# Refining a minibinder against a family 19 glycoside hydrolase

The starting design is a 64-residue, three-helix minibinder modeled against a glycoside hydrolase family 19 protein from Betaproteobacteria.

Target sequence: MQLTVEQLCAATGAKPANAALYLAHINSLKDKYAADTAARLAAFLGQVAHESGRFSAVEENLRYSAEALCRVWPSRFHNGDARQLLNGRRPAADFANKPQAIANYVYANRGGNGPENSGEGWKYRGRGLIQTTLKNNYAQTGIALGLDLINTPELLLQPVHAVQSALYYWQSRGCQYLADANDLLTLSRRINGGTNGLAERIELTNRARAVFGLAPISSEKLS

Starting binder: MLTEEEIMERRFEEMYRKAKENGFDLDKMSRQELIHLVLNDGEDIGLEEFFPLFDFIFNFDDFA

Modelled complex:
Amino acid sequence: MQLTVEQLCAATGAKPANAALYLAHINSLKDKYAADTAARLAAFLGQVAHESGRFSAVEENLRYSAEALCRVWPSRFHNGDARQLLNGRRPAADFANKPQAIANYVYANRGGNGPENSGEGWKYRGRGLIQTTLKNNYAQTGIALGLDLINTPELLLQPVHAVQSALYYWQSRGCQYLADANDLLTLSRRINGGTNGLAERIELTNRARAVFGLAPISSEKLS
Amino acid sequence: MLTEEEIMERRFEEMYRKAKENGFDLDKMSRQELIHLVLNDGEDIGLEEFFPLFDFIFNFDDFA
């Protein structure tokens, strides 16, 4: 199966300009990574479209307000409230709207990253259609793709590598078998770690299935 | 005998239940928000027994 740009837009809701960036790479790589049936491809596109904002975003947005920092990382930031001046918290106001400083703090000493002052939190922030995050993940993805992602992590912003890393992730997690079973709940947990956006992931998957001539997957099967 | 998928599904259900008991509704978190929670608060909210699941999904190689 080879998609047209019109089919990819219809299947994912992506704007034509965004779909055009990834179309050729999806067509050339999907069969290598077990997104090689209409059902598998529809499930893959449903998940990726959700994760990437319909192919509009391939980089983590770390530009948080002070309020958002306290909400997202309640153990790492405080707002000056005396009840939140617990050990180890930093003033959110010192980090607000500073994505590099935020990343270096919240990703420090995790997943192979060095300490805050290493800059590795920012260096190995989320990139790609499924947000490859942290040094060890970049290293393993780089080995699989034949890229030096440790020294040149920004390569994951290139459309070909964004597609290939998402397909590598898909295959490496056995997502093809979950797609074969129409198990969108488990698939969503496998990609997201939970069921956030499950209704949209089902809708996007069924949108792609309709474009490919497949019957929709019932939401009743998913509980 | 449970399949690998059935075992993983049961582990997820246990994780969601335990997180919710500790005040965290994981179903309302985006992928990146869940990553942030696990990396920064996972031990404090009692999710450490599920760290191998997170390592498998997110490829952190951090909770061996």

The binder's first helix lies against target Arg189 and Arg190, its second runs from target Glu51 toward Trp73, and its third helix and tail meet target Arg173, Asn136 and Arg110. All structures and binding effects here are computed, and none has been tested experimentally.

Each candidate is made from, and compared with, the best design so far. Replaced residues belong to the binder, and their contact partners to the target.

## Glu13Asp, Arg31Tyr and Leu39Tyr

Glu13 forms a salt bridge with Arg189. Arg31 lies against Glu51 and hydrogen-bonds to the backbone of Ile130, Gln131 and Ile191, while Leu39 packs against Tyr107, Arg110 and Leu134. Predicted binding is greatly reduced, and no reliable pose emerges. Tyrosine may be unable to reproduce arginine's bonding, but any of the replacements could be responsible.

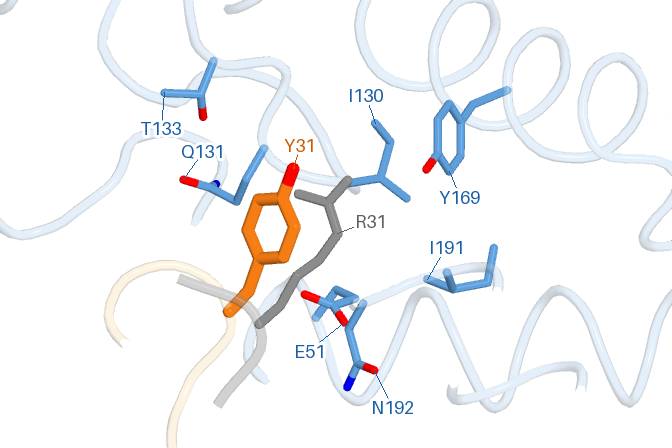
Arg31Tyr near target Glu51, Ile130 and Ile191, with the old side chain gray, the new one orange and target residues blue. These views use one predicted model apiece and draw its polar contacts as dashes; the text counts only contacts that most of the models share.

## Ser30Arg

Loop residue Ser30 only grazes Asn192 and Asn196. The candidate ranks far lower. The model cannot place it with confidence, perhaps because a long, charged side chain is hard to accommodate here in the original arrangement.

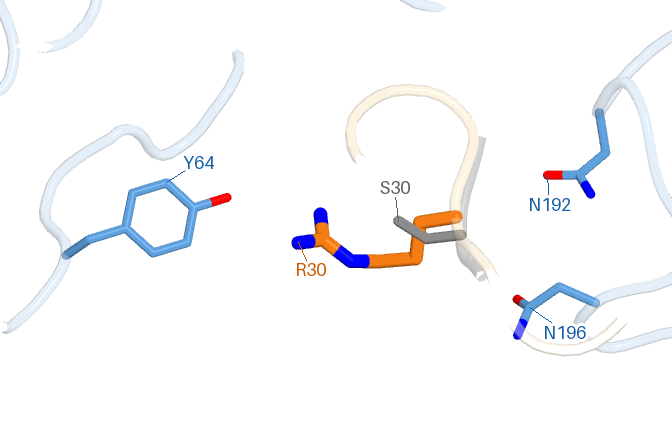
Ser30Arg overlaid on the earlier pose, near target Tyr64, Asn192 and Asn196.

## Leu39Lys, Glu43Arg and Asp62Ser

Leu39 and Asp62 both touch Arg110, the latter through a salt bridge; Glu43 has no steady partner. By the model, this candidate is much less likely to bind, and its placement is uncertain. Removing an acid and adding positive charge near Arg110 is a plausible cause.

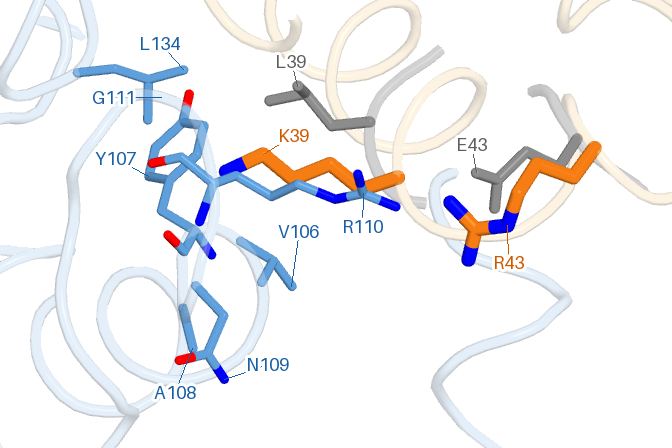
Leu39Lys and Glu43Arg overlaid on the earlier pose, with target Tyr107, Arg110 and Leu134.

## Gln32Arg, Asp41Glu and Asn59Gly

In the second helix, Gln32 hydrogen-bonds to Glu60 and Tyr107, and Asp41 to Ser75. Tail residue Asn59 bonds to Asn137 and Gln140. Predicted binding is improved, and all three replacements are carried forward.

Arg32 forms a salt bridge with Glu60 and hydrogen-bonds to Tyr107, Gln131 and Thr133. The longer Glu41 keeps the Ser75 bond and reaches that residue's backbone and Pro74, whereas Gly59 gives up asparagine's bonds. Pairing arginine with an acid among polar neighbors may help, though its share cannot be separated.

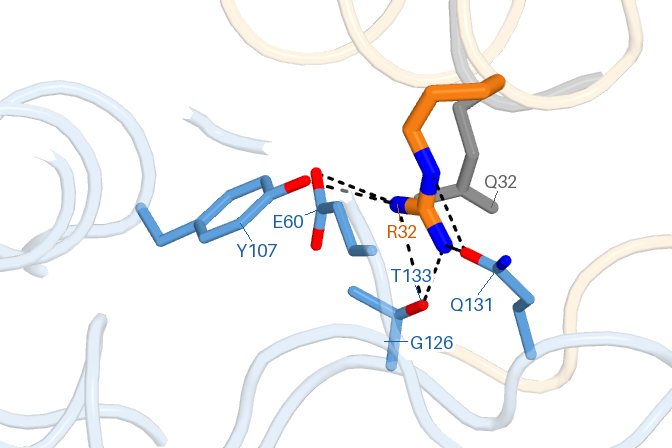
Gln32Arg with target Glu60, Tyr107, Gln131 and Thr133.

## Tyr16Gln and Asp61Glu

Tyr16, in the first helix, rests on Gly194 and bonds to its backbone. Asp61 contacts Asn136 from the tail. This candidate ranks higher and becomes the best design so far.

Gln16 has no steady partner, and binder Glu13 loses its salt bridge. Glu61 retains the Asn136 contacts and adds a hydrogen bond to Gln140. Its extra reach may explain the gain, although neither replacement is tried alone.

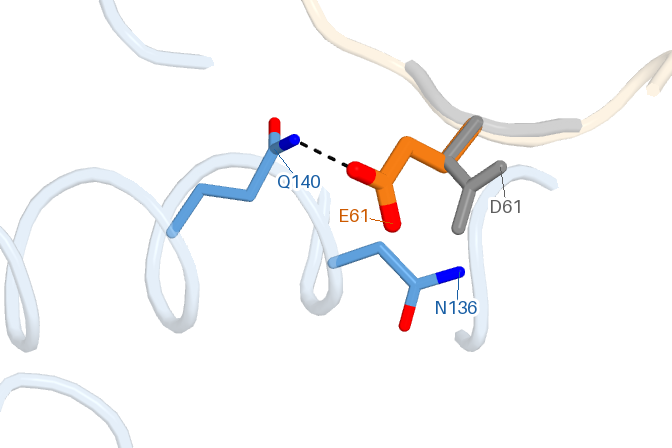
Asp61Glu beside target Asn136 and Gln140.

## Phe60Ile

The tail's Phe60 packs against Thr133 and Leu134. With isoleucine, predicted binding is sharply reduced. Ile60 touches only Leu134, and neighboring binder Glu61 loses its hold on Asn136. The broad aromatic ring probably seats the tail in a way that a smaller, branched side chain cannot.

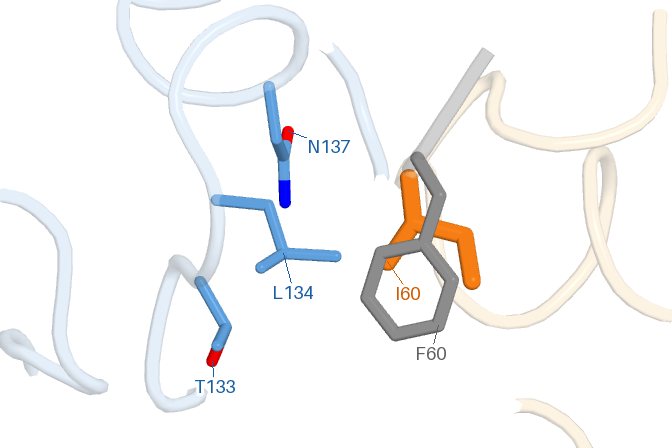
Phe60Ile with target Thr133, Leu134 and Asn137.

## Asn40Asp

Asn40, in the second helix, lies against Trp73 and hydrogen-bonds to Ser75 and Arg76. The candidate ranks lower. Asp40 gains a salt bridge with Arg76, but binder Arg31 loses packing against Ile191 and Asn192, and binder Phe58 loses its backbone bond to Asn137. These distant losses may outweigh the new charge pair.

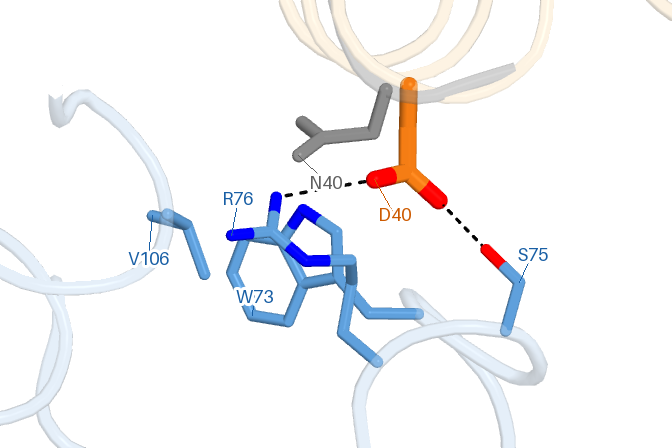
Asn40Asp beside target Trp73, Ser75 and Arg76.

## His36Asn, Glu41Lys and Phe56Leu

His36 packs against Val72, Trp73 and Tyr107; Glu41 bonds to Ser75; and Phe56 lies against Arg173 and Arg190. Predicted binding is much reduced, with no dependable pose. Losing the rings and reversing a charge could each contribute.

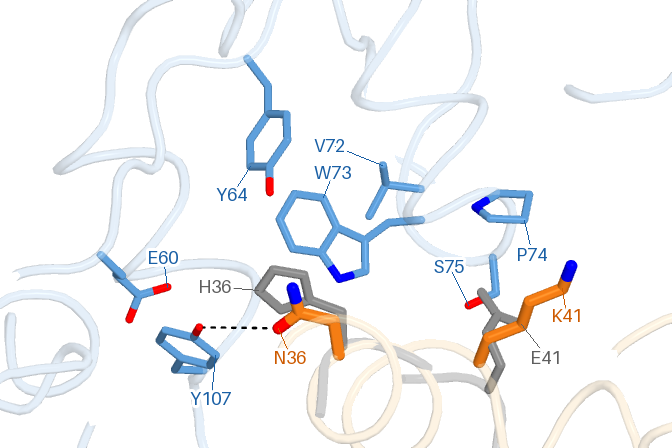
His36Asn and Glu41Lys near target Val72, Trp73, Ser75 and Tyr107.

## Arg31Lys and Leu39Ala

Arg31 bonds to the backbone of Ile130 and Ile191, and Leu39 sits against Tyr107, Arg110 and Leu134. The pair ranks far lower and leaves the pose unresolved. Lysine keeps the charge but lacks arginine's branched hydrogen-bonding group, while alanine offers little packing surface; either could matter.

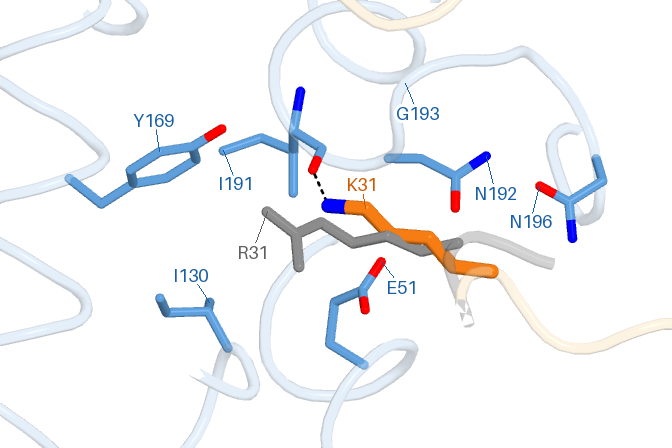
Arg31Lys with target Glu51, Ile130, Ile191 and Asn192.

## Leu34Phe

Leu34 rests on Gly193 from the second helix. Predicted binding is essentially unchanged, so leucine stays. Phe34 touches the same glycine, suggesting that the extra bulk adds little.

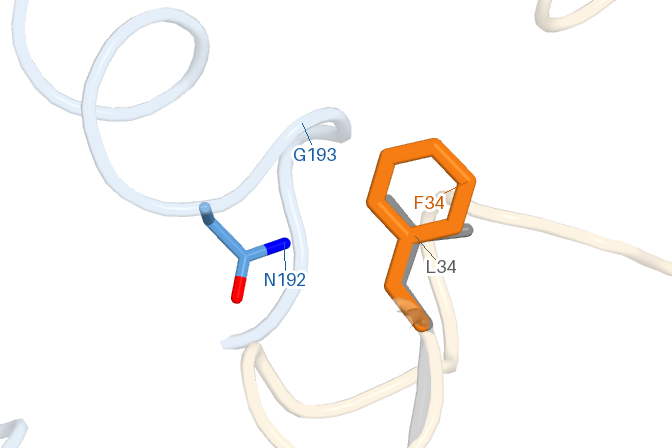
Leu34Phe beside target Asn192 and Gly193.

## Glu9Gln, Ser30Gly and Leu39Glu

Glu9 forms salt bridges with Arg189 and Arg190, Ser30 brushes Asn192 and Asn196, and Leu39 packs between Tyr107 and Leu134. The model finds this candidate far less likely to bind and gives no trustworthy pose. Lost charge pairing, a looser loop or an acid at a largely nonpolar contact could each be the cause.

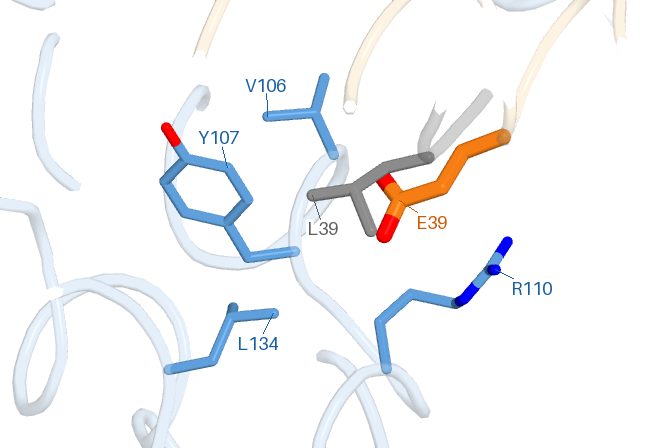
Leu39Glu overlaid on the earlier pose, among target Tyr107, Arg110 and Leu134.

## Asp27Gln and Leu34Phe

Loop residue Asp27 hydrogen-bonds to Thr195 and pairs backbone to backbone with Asn196, while Leu34 touches Gly193. The candidate ranks much lower, without a convincing pose. Because Leu34Phe alone is neutral, Asp27Gln is the likely cause: the short acid may fit Thr195 better than a longer amide.

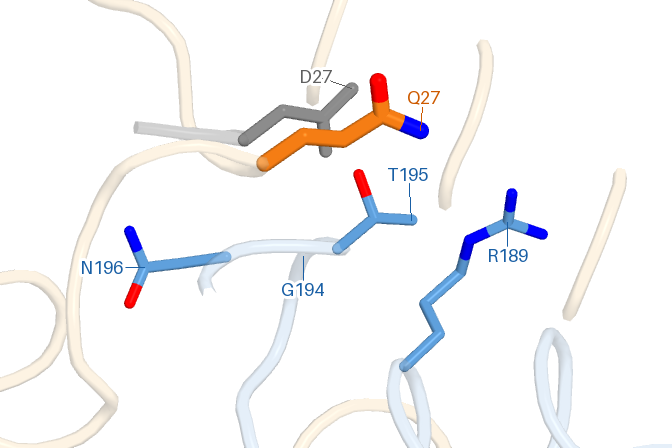
Asp27Gln overlaid on the earlier pose, near target Thr195 and Asn196.

## Asn40Phe and Phe60Asp

Asn40 bonds to Ser75 and Arg76, and Phe60 covers Thr133 and Leu134. Predicted binding is heavily reduced, and the model settles on no clear placement. Losing the ring at binder position 60 may suffice, as with isoleucine, but Phe40 also removes a polar side chain.

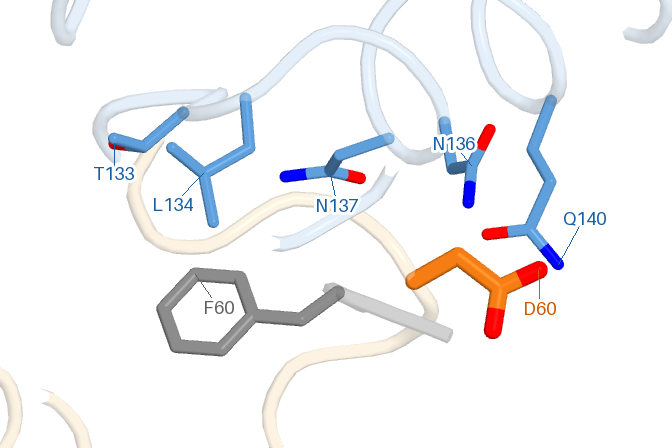
Phe60Asp overlaid on the earlier pose, near target Thr133 and Leu134.

## Leu34Val

Leu34 again starts against Gly193. With valine, the design is more likely to bind, by the model, and the replacement is kept. Val34 only skims Asn192, and binder Glu61 loses some packing against Asn136. The contacts do not explain the gain.

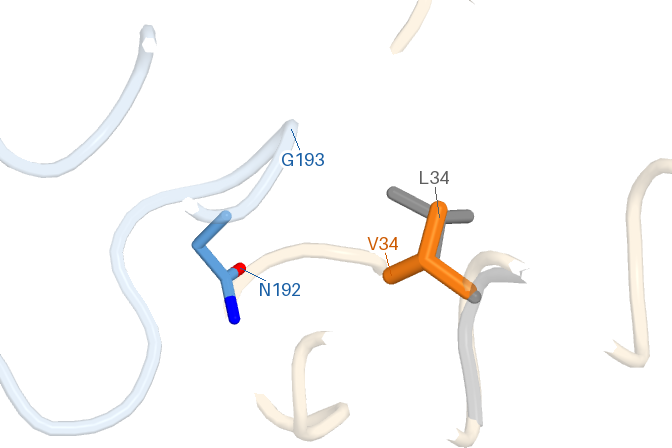
Leu34Val beside target Asn192 and Gly193.

## Ile35Leu and Ile57Val

Ile35, in the second helix, has no steady partner; Ile57, in the third, bonds through its backbone to Tyr169. Predicted binding is reduced. Val57 keeps that bond and Leu35 reaches Thr133, but binder Phe60 loses its contact with that threonine. Leucine may compete with the ring, though the valine could also contribute.

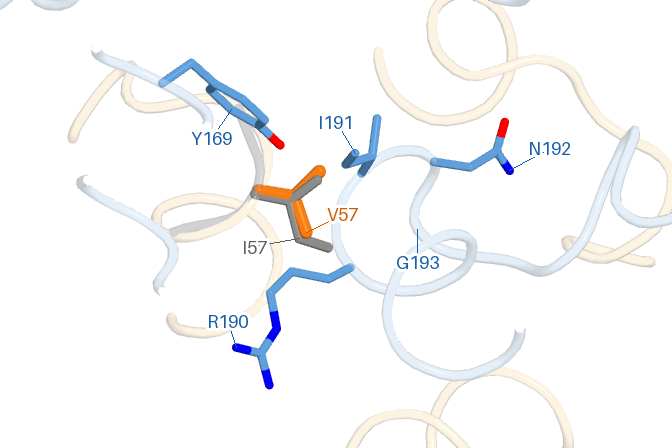
Ile57Val near target Tyr169, Arg190 and Ile191.

## Met8Arg and Phe12Trp

In the first helix, Met8 grazes Arg190, and Phe12 packs against Arg189, Arg190 and Gly193. The candidate ranks lower. Arg8 puts positive charge near Arg190, while Trp12 trades that residue for Gly194. Repulsion and altered packing are both plausible reasons.

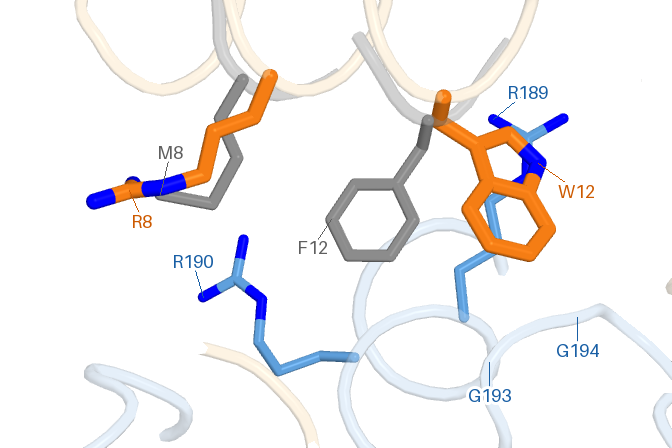
Met8Arg and Phe12Trp with target Arg189, Arg190, Gly193 and Gly194.

## Ser30Arg, Ile35Leu and Asn40Asp

Ser30 lightly touches Asn192 and Asn196, Ile35 lacks a steady partner, and Asn40 bonds to Ser75 and Arg76. Predicted binding is greatly reduced. The binder shifts: Arg30 meets Glu51, Leu35 touches Thr133, and Asp40 bonds to Ser75 without holding Arg76. Binder Glu5 and Phe12 lose their contacts with Arg190, suggesting that the new contacts come at the first helix's expense.

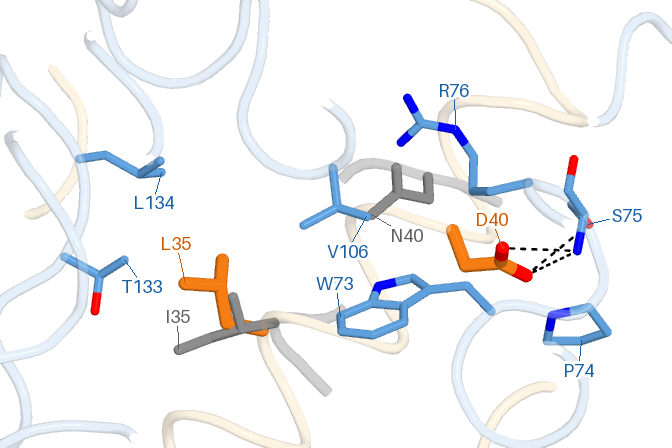
Asn40Asp and Ile35Leu with target Trp73, Ser75, Arg76 and Thr133.

## The final design

The best design overall carries Tyr16Gln, Gln32Arg, Leu34Val, Asp41Glu, Asn59Gly and Asp61Glu. It ranks far higher than the start, with a confidently predicted interface.

Final binder: MLTEEEIMERRFEEMQRKAKENGFDLDKMSRREVIHLVLNEGEDIGLEEFFPLFDFIFGFEDFA

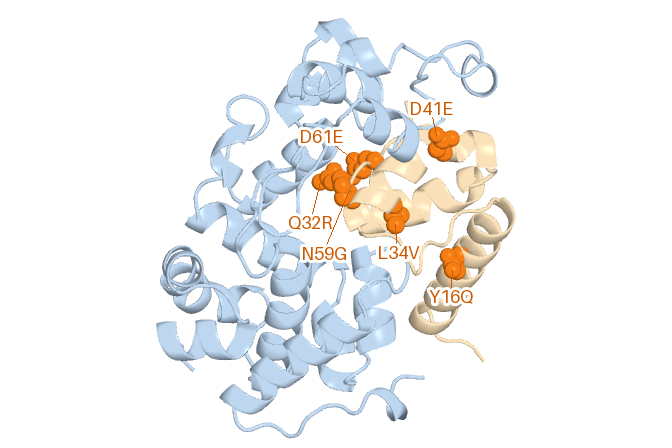
The final complex, with the target pale blue, the binder pale orange and side chains that differ from the start as orange spheres.

## What the target wants

The predictions favor a second helix with arginines at binder positions 31 and 32, facing target Glu51 and Glu60, and with His36 and Leu39 against target Tyr107. Further along, they favor neutral Asn40 and the longer acid Glu41 at the target's Ser75 loop, while position 34 does best with compact valine.

Acids at binder positions 5, 9 and 62 complement target Arg190, Arg189 and Arg110. Binder Phe12 and Phe56 pack against target arginines, and Glu61 reaches target Gln140. Many of these preferences rest on grouped replacements or modeled contacts alone; the evidence is more direct for an aromatic ring at 60, against target Thr133 and Leu134, and short Asp27 beside target Thr195.

The predictions disfavor arginine at binder position 30, aspartate at 40 and, less certainly, positive charge near the target's arginines. They favor judging each new contact by what it costs elsewhere in the interface.